Student: The target is large ribosomal subunit protein bL9: MAKRVKVVLNETINKLGFTGDLVEVAPGYARNYLIPKGLGVVATPGILRQVEQRRLKELERLKAEKDAAEARKVALETIGRFVIKKQVGEAEAIFGTVTTQEVADAVEAATNQSLDRRGISLPDIHKTGFYQAQIKLHPEVIATVEVQVAPL

The starting antibody Fv, numbered sequentially along each chain, is: VH: QVQLEQSGAEVKKPGSSVKVSCKASGPDFDKYVISWVRQAPGQGLEWMGRILPLYGLANYAQKFQGRVTFTADKSTATSYMELRSLKSEDTAVYYCARNLLYSSRGGMDVWGLGTTVTVSS VL: DIVMTQSPLSLPVIPGEPASISCRSSQSRVNSDGISLLDWYLQKPGQSPQLLIYLVSKRASGVPDRFSGSGSGTDFTLTISRVEAEDVGVYYCLQAFSPSLLTFGGGTKLEIK

Folding the sequences together gives this model.
């Protein structure tokens, strides 16, 4: 029976596995390709512990990022309403529109939170009134806030 | 497991102020929104506003804007509701409640026992 | 002003029978992700309120399966599939209309006949 060698991949390798995967391969493939090219290491107990520790630390980091975004969401939604003042013409029409940068600026002025305007979704606003904006803080975390468009 | 301990009953004269405390047990006090709700005798529930202690952010129901202040002390895990210029109509049981984690608008899943405030001349 | 209307105001029931409580708002408020921020609370006699349902239909921890919430737009319903004696109390809905405007319904008193 052919023996196989356990290797932890240092890179994603097509049709073999992703970075950090434990794979079983032919000894010649490990010895003559994966290991010499730095694409994998023999899965010793020490290596496996190191890979697992690194994986757990990455999961902790990702959870911390999402929790921080959730906390930012709660903060924005607790304030809940951000006022943008515009020059007004007839029938409550504003001059121009309300931009995502204006929303980001209003939030920063109220909260000291800097927002990327590319993560802000806003309807097309041409009158005074109350509107909803969505603010993407993380791929899985979106805050919904109210924007009040008011006269100067 | 989490409990909200409120301060004791108060009797107040019209025109005065009252400050009700709400001490939370358990971890992460400052990450949860604390809501304030009152109930006049024989009446329904009335939402007064909320505070997020982590940032000191408070939002008040329009009816109470200018008369009520919420504060929090992270070191003692205690939030406070101060209602000023009391009238007889402010006679009620005042509740604090903790929202579900990351909930800003409702989801009040832990409630204090309430603090009775009586305003009489 | 925005009003939350609950019906009925009083609901006498026989243990073991179903019950439904209605909550209607004068205006619809739905977040841009399609989610309504509507809760149901029970205040048993002499007790603080307790959360039953949040986000229209999600049961709070420890709430029995006989409680369910449904609805959309302006009309919401709390259903108790089989009323028990311990369900006696006043039921309140709560809806968020704006950051500064959360409104409780007037309450529905559930009583045993």
């Amino acid at each position: 029976m052919a023996k196989r060698v356990k290797v932890v991949l240092n890179e994603t390798i097509n049709k073999l596995g992703f970075t950090g995967d434990l794979v079983e391969v032919a000894p010649g493939y490990a010895r003559n390709y994966l290991i010499p090219k730095g694409l994998g290491v023999v899965a010793t107990p020490g290596i496996l512990r190191q890979v697992e520790q690194r994986r757990l630390k990455e999961l902790e980091r990702l959870k911390a990022e999402k929790d921080a975004a959730e906390a930012r969401k709660v903060a924005l939604e607790t304030i809940g309403r951000f006022v943008i003042k515009k020059q007004v013409g007839e029938a409550e029409a504003i001059f121009g529109t309300v931009t995502t940068q204006e929303v980001a600026d209003a939030v920063e002025a109220a909260t000291n939170q800097s927002l990327d305007r590319r993560g802000i979704s806003l309807p097309d606003i041409h009158k005074t009134g109350f509107y909803q904006a969505q603010i993407k803080l993380h791929p899985e975390v979106i805050a919904t806030v109210e924007v009040q468009v008011a006269p100067l | 497991q989490v409990q909200l301990e409120q301060s004791g009953a108060e009797v107040k004269k019209p025109g005065s102020s009252v400050k009700v405390s709400c001490k939370a047990s358990g971890p992460d006090f400052d990450k949860y929104v604390i809501s304030w709700v009152r109930q006049a005798p024989g009446q329904g529930l009335e939402w007064m506003g909320r505070i997020l202690p982590l940032y000191g952010l408070a939002n008040y129901a329009q009816k109470f804007q200018g008369r009520v202040t919420f504060t929090a002390d992270k070191s003692t895990a205690t939030s406070y509701m101060e209602l000023r210029s009391l009238k007889s109509e402010d006679t009620a049981v005042y509740y604090c409640a903790r929202n579900l984690l990351y909930s800003s608008r409702g989801g009040m899943d832990v409630w204090g026992l309430g603090t009775t405030v009586t305003v009489s001349s | 002003d925005i009003v939350m209307t609950q019906s009925p105001l009083s609901l006498p029931v026989i243990p073991g029978e179903p019950a439904s409580i209605s909550c209607r708002s004068s205006q619809s408020r739905v977040n841009s992700d399609g989610i309504s921020l509507l809760d149901w609370y029970l205040q048993k006699p002499g007790q603080s309120p307790q959360l039953l349902i949040y986000l229209v239909s999600k049961r709070a921890s420890g709430v029995p399966d006989r409680f369910s919430g449904s609805g959309s737009g302006t009309d919401f319903t709390l259903t108790i599939s089989r009323v028990e004696a311990e369900d006696v109390g006043v039921y309140y809905c709560l809806q968020a209309f704006s950051p500064s405007l959360l409104t409780f319904g007037g309450g529905t008193k559930l009583e045993i006949k």

Tutor: Every structure and every effect on binding here comes from computation, not experiment.

Student: In the first trial, which way does predicted affinity move with VH L52I, VH S103H and VL V30F?

Tutor: Sharply downward. VH L52, in CDR-H2, originally rests on the target's helical V74, A75 and T78. VH S103 only grazes V74, and VL V30 makes no lasting contact. Isoleucine branches nearer the backbone and may fit the helix poorly, but the variant has no reliable placement to show that. The starting design remains the baseline.

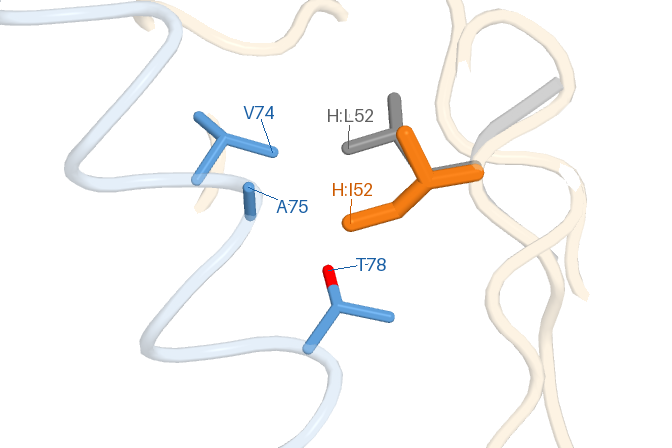
VH L52I is overlaid on the baseline pose beside target V74, A75 and T78, with the old side chain gray, the new orange and the target blue. Dashes in these pictures mark polar contacts in a single prediction; a bond that most other predictions lack is treated as absent in the text.

Student: True or false: VH S104N, VL V30H and VL D33H make a weaker predicted binder.

Tutor: True, much weaker. VH S104, in CDR-H3, donates a hydrogen bond to target E77, while VL D33, in CDR-L1, only brushes target Q134. Asparagine's longer reach might spoil serine's bond, but the docking becomes uncertain, and either histidine could contribute.

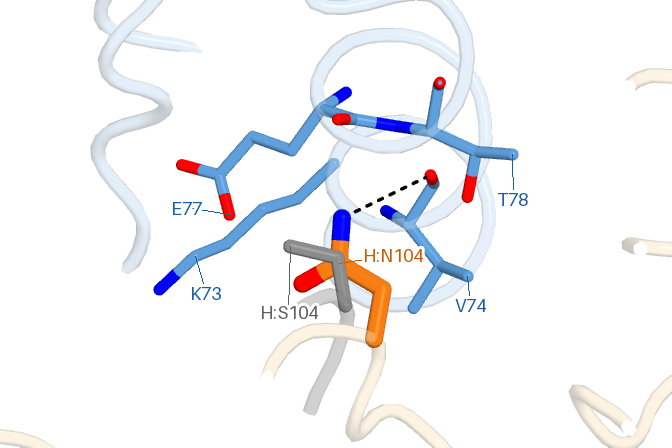
VH S104N is shown with target K73, V74, E77 and T78.

Student: Do VH L52W and VH S104D improve predicted recognition of the target?

Tutor: No, it worsens greatly, and no dependable complex emerges. Tryptophan may crowd the helical patch that leucine covers, and aspartate replaces a hydrogen-bond donor with a negative charge near target E77. Either could be responsible.

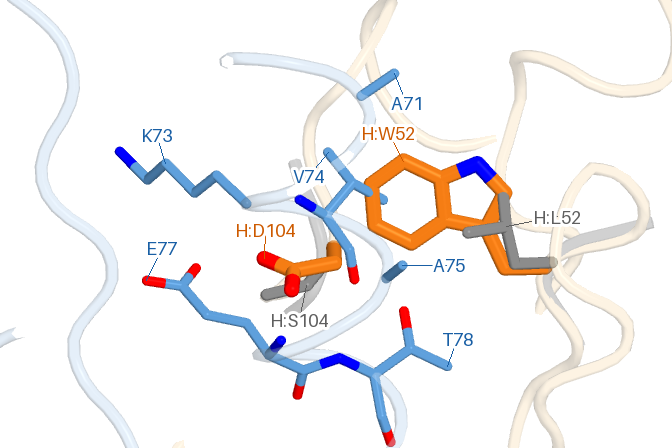
VH L52W and S104D are overlaid on the baseline pose near target V74, A75, E77 and T78.

Student: I'm curious whether VH L52M, VH Y102F and VL S32N leave the target bound more firmly in the model.

Tutor: No, far less firmly. VH Y102, in CDR-H3, lies along target D67, E70, A71 and V74, and VL S32 hydrogen-bonds to target Q132 and Q134. The edits look mild, yet they remove a hydroxyl, lengthen a polar side chain and loosen leucine's shape, all at existing contacts. With the pose unresolved, I cannot separate their effects.

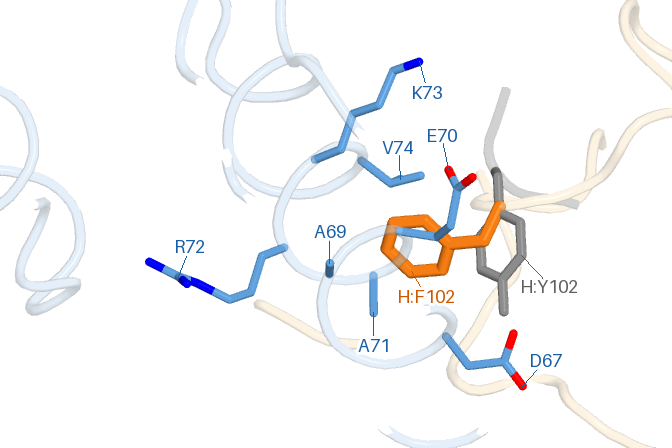
VH Y102F is overlaid on the baseline pose along target D67, E70, A71 and V74.

Student: Briefly, what is the expected effect of VH S104R and VL D33N?

Tutor: They are expected to diminish binding severely. Arginine could in principle pair with target E77, but may be too long for serine's spot. The VL edit removes a charge at the fringe, near target Q134. No trustworthy pose tells us which matters.

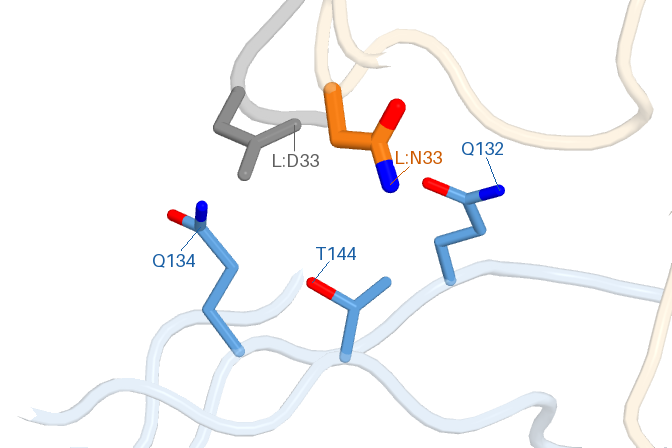
VL D33N is overlaid on the baseline pose near target Q132, Q134 and T144.

Student: Do VH V33T and VH R105Y undermine the baseline's predicted binding?

Tutor: Yes, badly, leaving the placement in doubt. VH V33, in CDR-H1, only skims target V74 and T78, and VH R105, in CDR-H3, skims E77 and T144. Such faint contacts don't explain the drop, though losing a positive charge near glutamate may count.

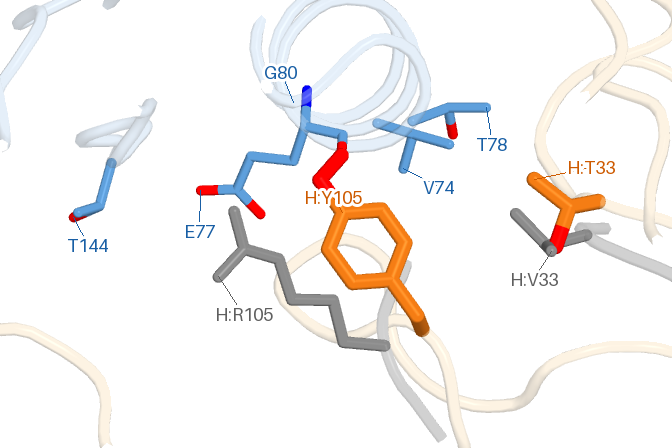
VH V33T and R105Y are shown with target V74, E77, T78 and T144.

Student: Where does predicted affinity go with VH N59Y and VH S104P?

Tutor: Steeply down, with no convincing pose. VH N59, in CDR-H2, sits just within reach of target T78 and I79, where tyrosine may lack room. Proline cannot supply serine's hydrogen bond to target E77, and it constrains the loop.

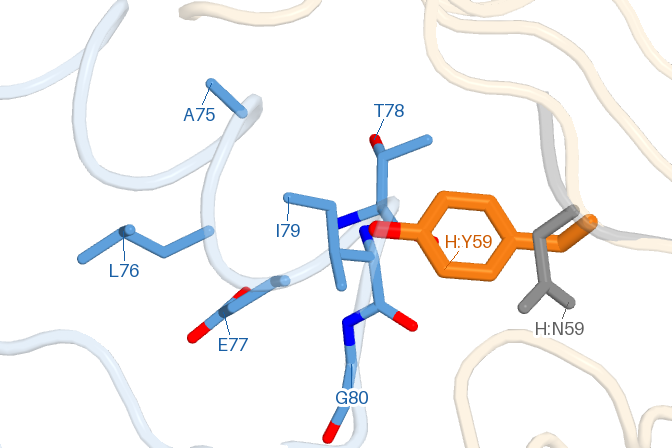
VH N59Y is overlaid on the baseline pose near target T78 and I79.

Student: True or false: VH D30S and VL D33F weaken predicted binding.

Tutor: False, it becomes stronger. Where VL D33 only brushed target Q134, phenylalanine lies against S121, Q132, A133 and Q134. VH R105 gains a hydrogen bond to the target's T144 backbone, while VL S32 stops packing against Q134. The ring's broader contact plausibly helps, but VH D30S, though out of steady contact before and after, also removes a negative charge. Both edits enter the baseline.

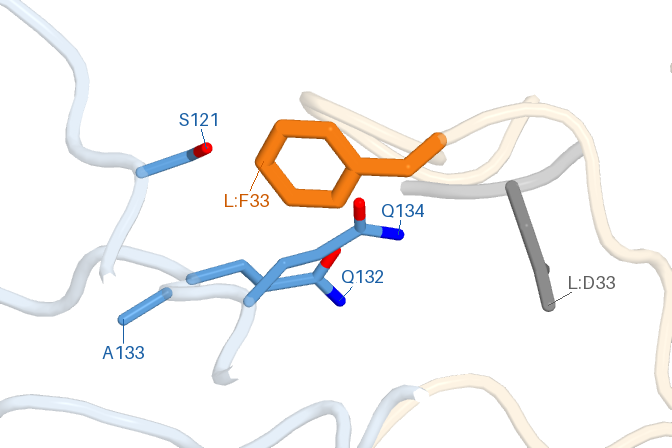
VL D33F is shown with target S121, Q132, A133 and Q134.

Student: Do VL R29L, N31Q and F33N confer better predicted recognition?

Tutor: Yes, recognition improves. Within CDR-L1, N31 was resting on target Q132; the longer glutamine instead packs against the strand residue T144 and hydrogen-bonds to it. VL N33 gives up the ring's packing and only grazes target Q134 and I142, and VL position 29 stays out of steady contact.

Elsewhere, VH R50 and S104 settle against target T78, and VH R105 against E77. VH S104 loses its hydrogen bond to E77, VH R105 its bond to the T144 backbone, and VL P99 its contact with E146. Glutamine's reach may help, though no edit is isolated. All three carry forward.

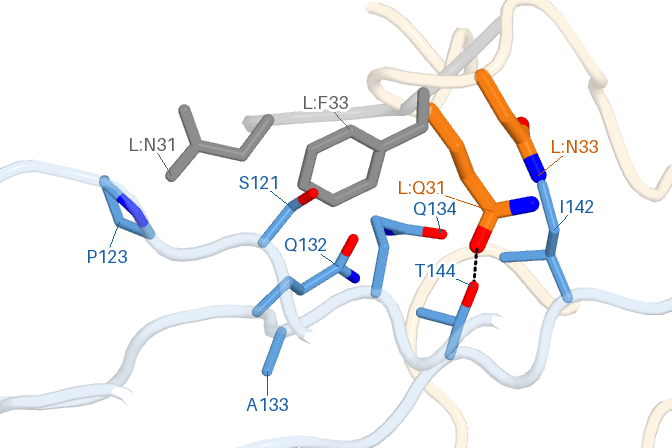
VL N31Q and F33N are shown with target Q132, Q134, I142 and T144.

Student: Is the target held more firmly in the model with VH Y55F, L100M and Y102G?

Tutor: No, much less firmly, and the docking is unreliable. VH Y55, in CDR-H2, touches target A75, VH Y102 now covers D67, E70 and A71, and VH L100 has no stable contact. Glycine removes a whole ring from the helix surface and may make CDR-H3 floppier.

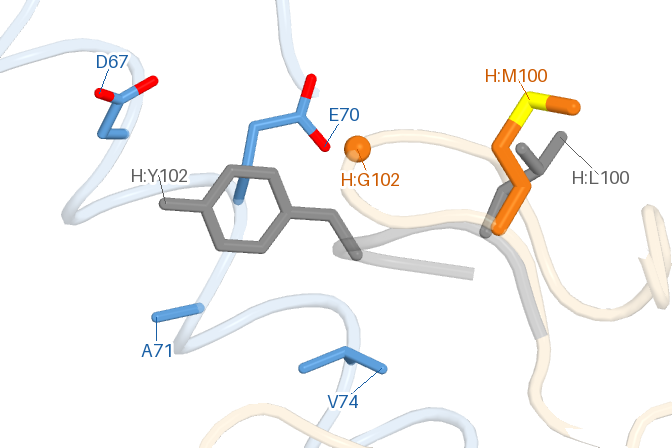
VH Y102G and L100M are overlaid on the baseline pose with target D67, E70, A71 and V74.

Student: What effect should I expect from VH Y32R, Y55F and Y102G?

Tutor: Greatly diminished predicted binding. VH F55 still meets target A75, and VH position 32 stays out of steady contact, but VH G102 abandons D67, E70 and A71 and merely skims V74. VH R105 also loses the baseline's salt bridge to target E77, and its T144 hydrogen bond gives way to one with the backbone. Despite small gains elsewhere, the missing ring looks costly.

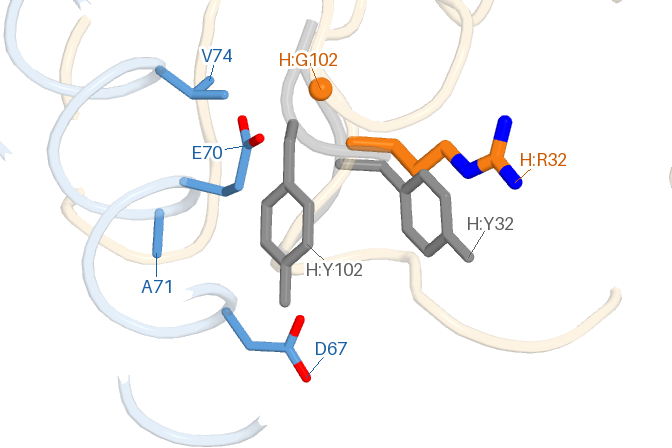
VH Y102G and Y32R are shown with target D67, E70, A71 and V74.

Student: Do VH L100M, VL N33D and VL L101P undercut what the baseline does well?

Tutor: No, predicted binding keeps pace. VH position 100 and VL position 101 remain out of steady contact, and VL D33, like asparagine, only brushes target Q134. VH R105 loses its E77 salt bridge and T144 contacts, but new hydrogen bonds may compensate: VH R50 and N59 reach the target backbone at T78 and I79, and VL S32 reaches Q132. The baseline is unchanged.

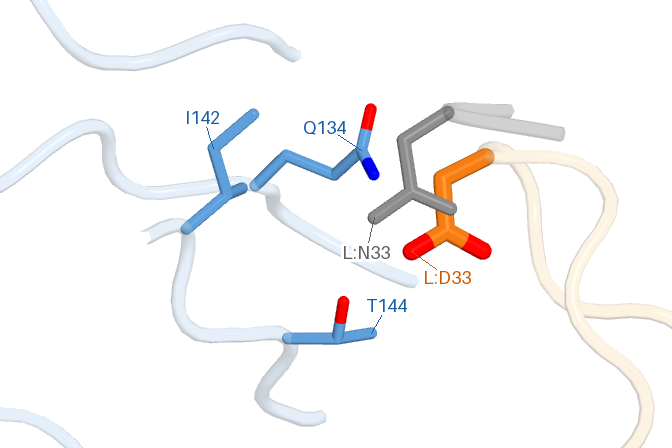
VL N33D is shown with target Q134, I142 and T144.

Student: Which direction does predicted affinity take with VH Y55K, VH R105P and VL F97L?

Tutor: Far downward, with no credible placement. In the baseline, VH R105 links target E77 on the helix to T144 on a strand, which proline cannot do. Lysine puts a charge where tyrosine meets the nonpolar target A75. VL F97, in CDR-L3, packs against target Q132 and bonds to it through its backbone; leucine could keep that bond but offers less surface. Any of these may contribute.

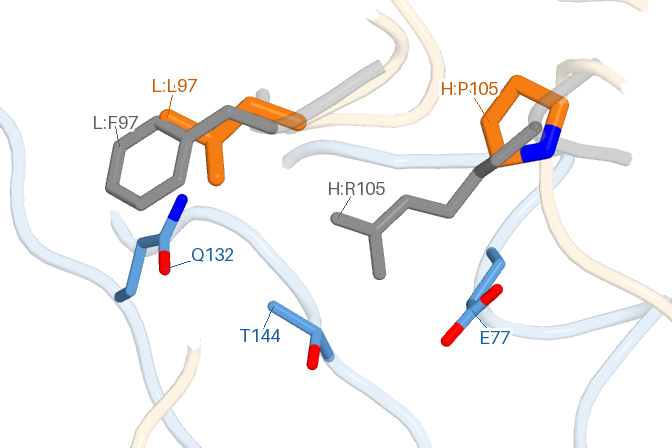
VH R105P and VL F97L are overlaid on the baseline pose with target E77, Q132 and T144.

Student: True or false: VH Y55F and Y102G alone lower predicted affinity.

Tutor: True, by a large margin. The pose shifts, VH F55 leaves target A75, and VH G102 only grazes V74. VH S104 also loses target T78, and VH R105 loses T144. This pair is therefore harmful without a third edit. I suspect the glycine more, although the two are never separated.

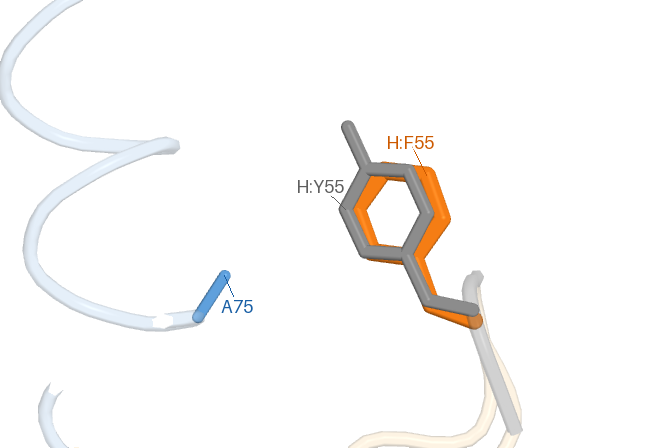
VH Y55F is shown with target A75.

Student: Is recognition predicted to improve with VH R50F, VH S104Y and VL S98A?

Tutor: No, it deteriorates sharply, and the pose cannot be trusted. VH R50, in CDR-H2, hydrogen-bonds to the target's E77 backbone, and VL S98, in CDR-L3, to E146. Phenylalanine and alanine side chains can do neither, and tyrosine may overfill the space VH S104 occupies against target E77 and T78.

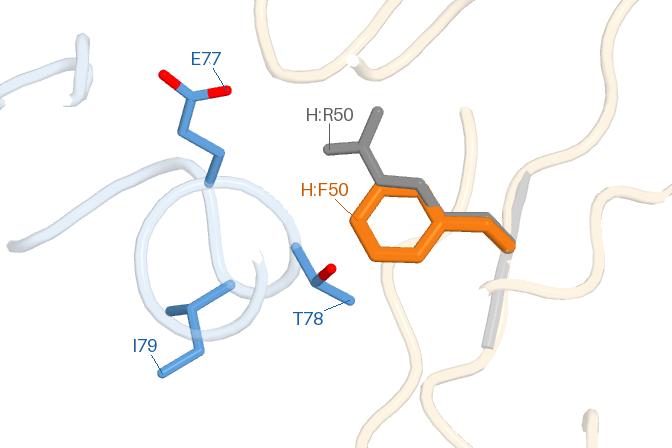
VH R50F is overlaid on the baseline pose near target E77, T78 and I79.

Student: Which design comes out best overall?

Tutor: The one carrying VH D30S and VL R29L, N31Q and D33N. It is predicted to bind far better than the start, with moderate confidence in its interface. It includes VL D33N, which fared poorly alongside VH S104R, so a losing combination need not condemn each member.

Its sequence is: VH: QVQLEQSGAEVKKPGSSVKVSCKASGPDFSKYVISWVRQAPGQGLEWMGRILPLYGLANYAQKFQGRVTFTADKSTATSYMELRSLKSEDTAVYYCARNLLYSSRGGMDVWGLGTTVTVSS VL: DIVMTQSPLSLPVIPGEPASISCRSSQSLVQSNGISLLDWYLQKPGQSPQLLIYLVSKRASGVPDRFSGSGSGTDFTLTISRVEAEDVGVYYCLQAFSPSLLTFGGGTKLEIK

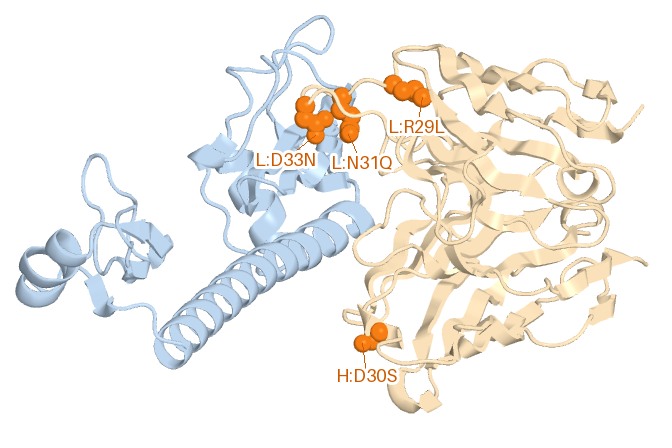
The whole final complex shows the target pale blue, the binder pale orange and side chains differing from the start as orange spheres.

Student: So what does this target want from a binder?

Tutor: The predictions favor preserving the VH face on the target's helix: the Y102 ring against D67, E70 and A71, hydrophobic L52 and L57 with aromatic Y55 around A75, and a small S104 beside E77 and T78. They also favor arginine at VH 50 and 105, reaching E77's backbone and charge respectively, although that salt bridge appears replaceable.

On the target's strands, they favor hydrogen-bonding side chains, with VL Q31 at T144 and VL S98 and S100 at E146, supported by VL F97 against Q132 and VL P99 against G80, T144 and V145. CDR-L1 offers room for change, with position 33 accommodating aromatic or polar residues.

They disfavor combinations that replace VH L52, enlarge or charge VH S104, strip away the VH Y102 ring or remove either arginine. Since edits always come in groups, each single-position preference remains an inference.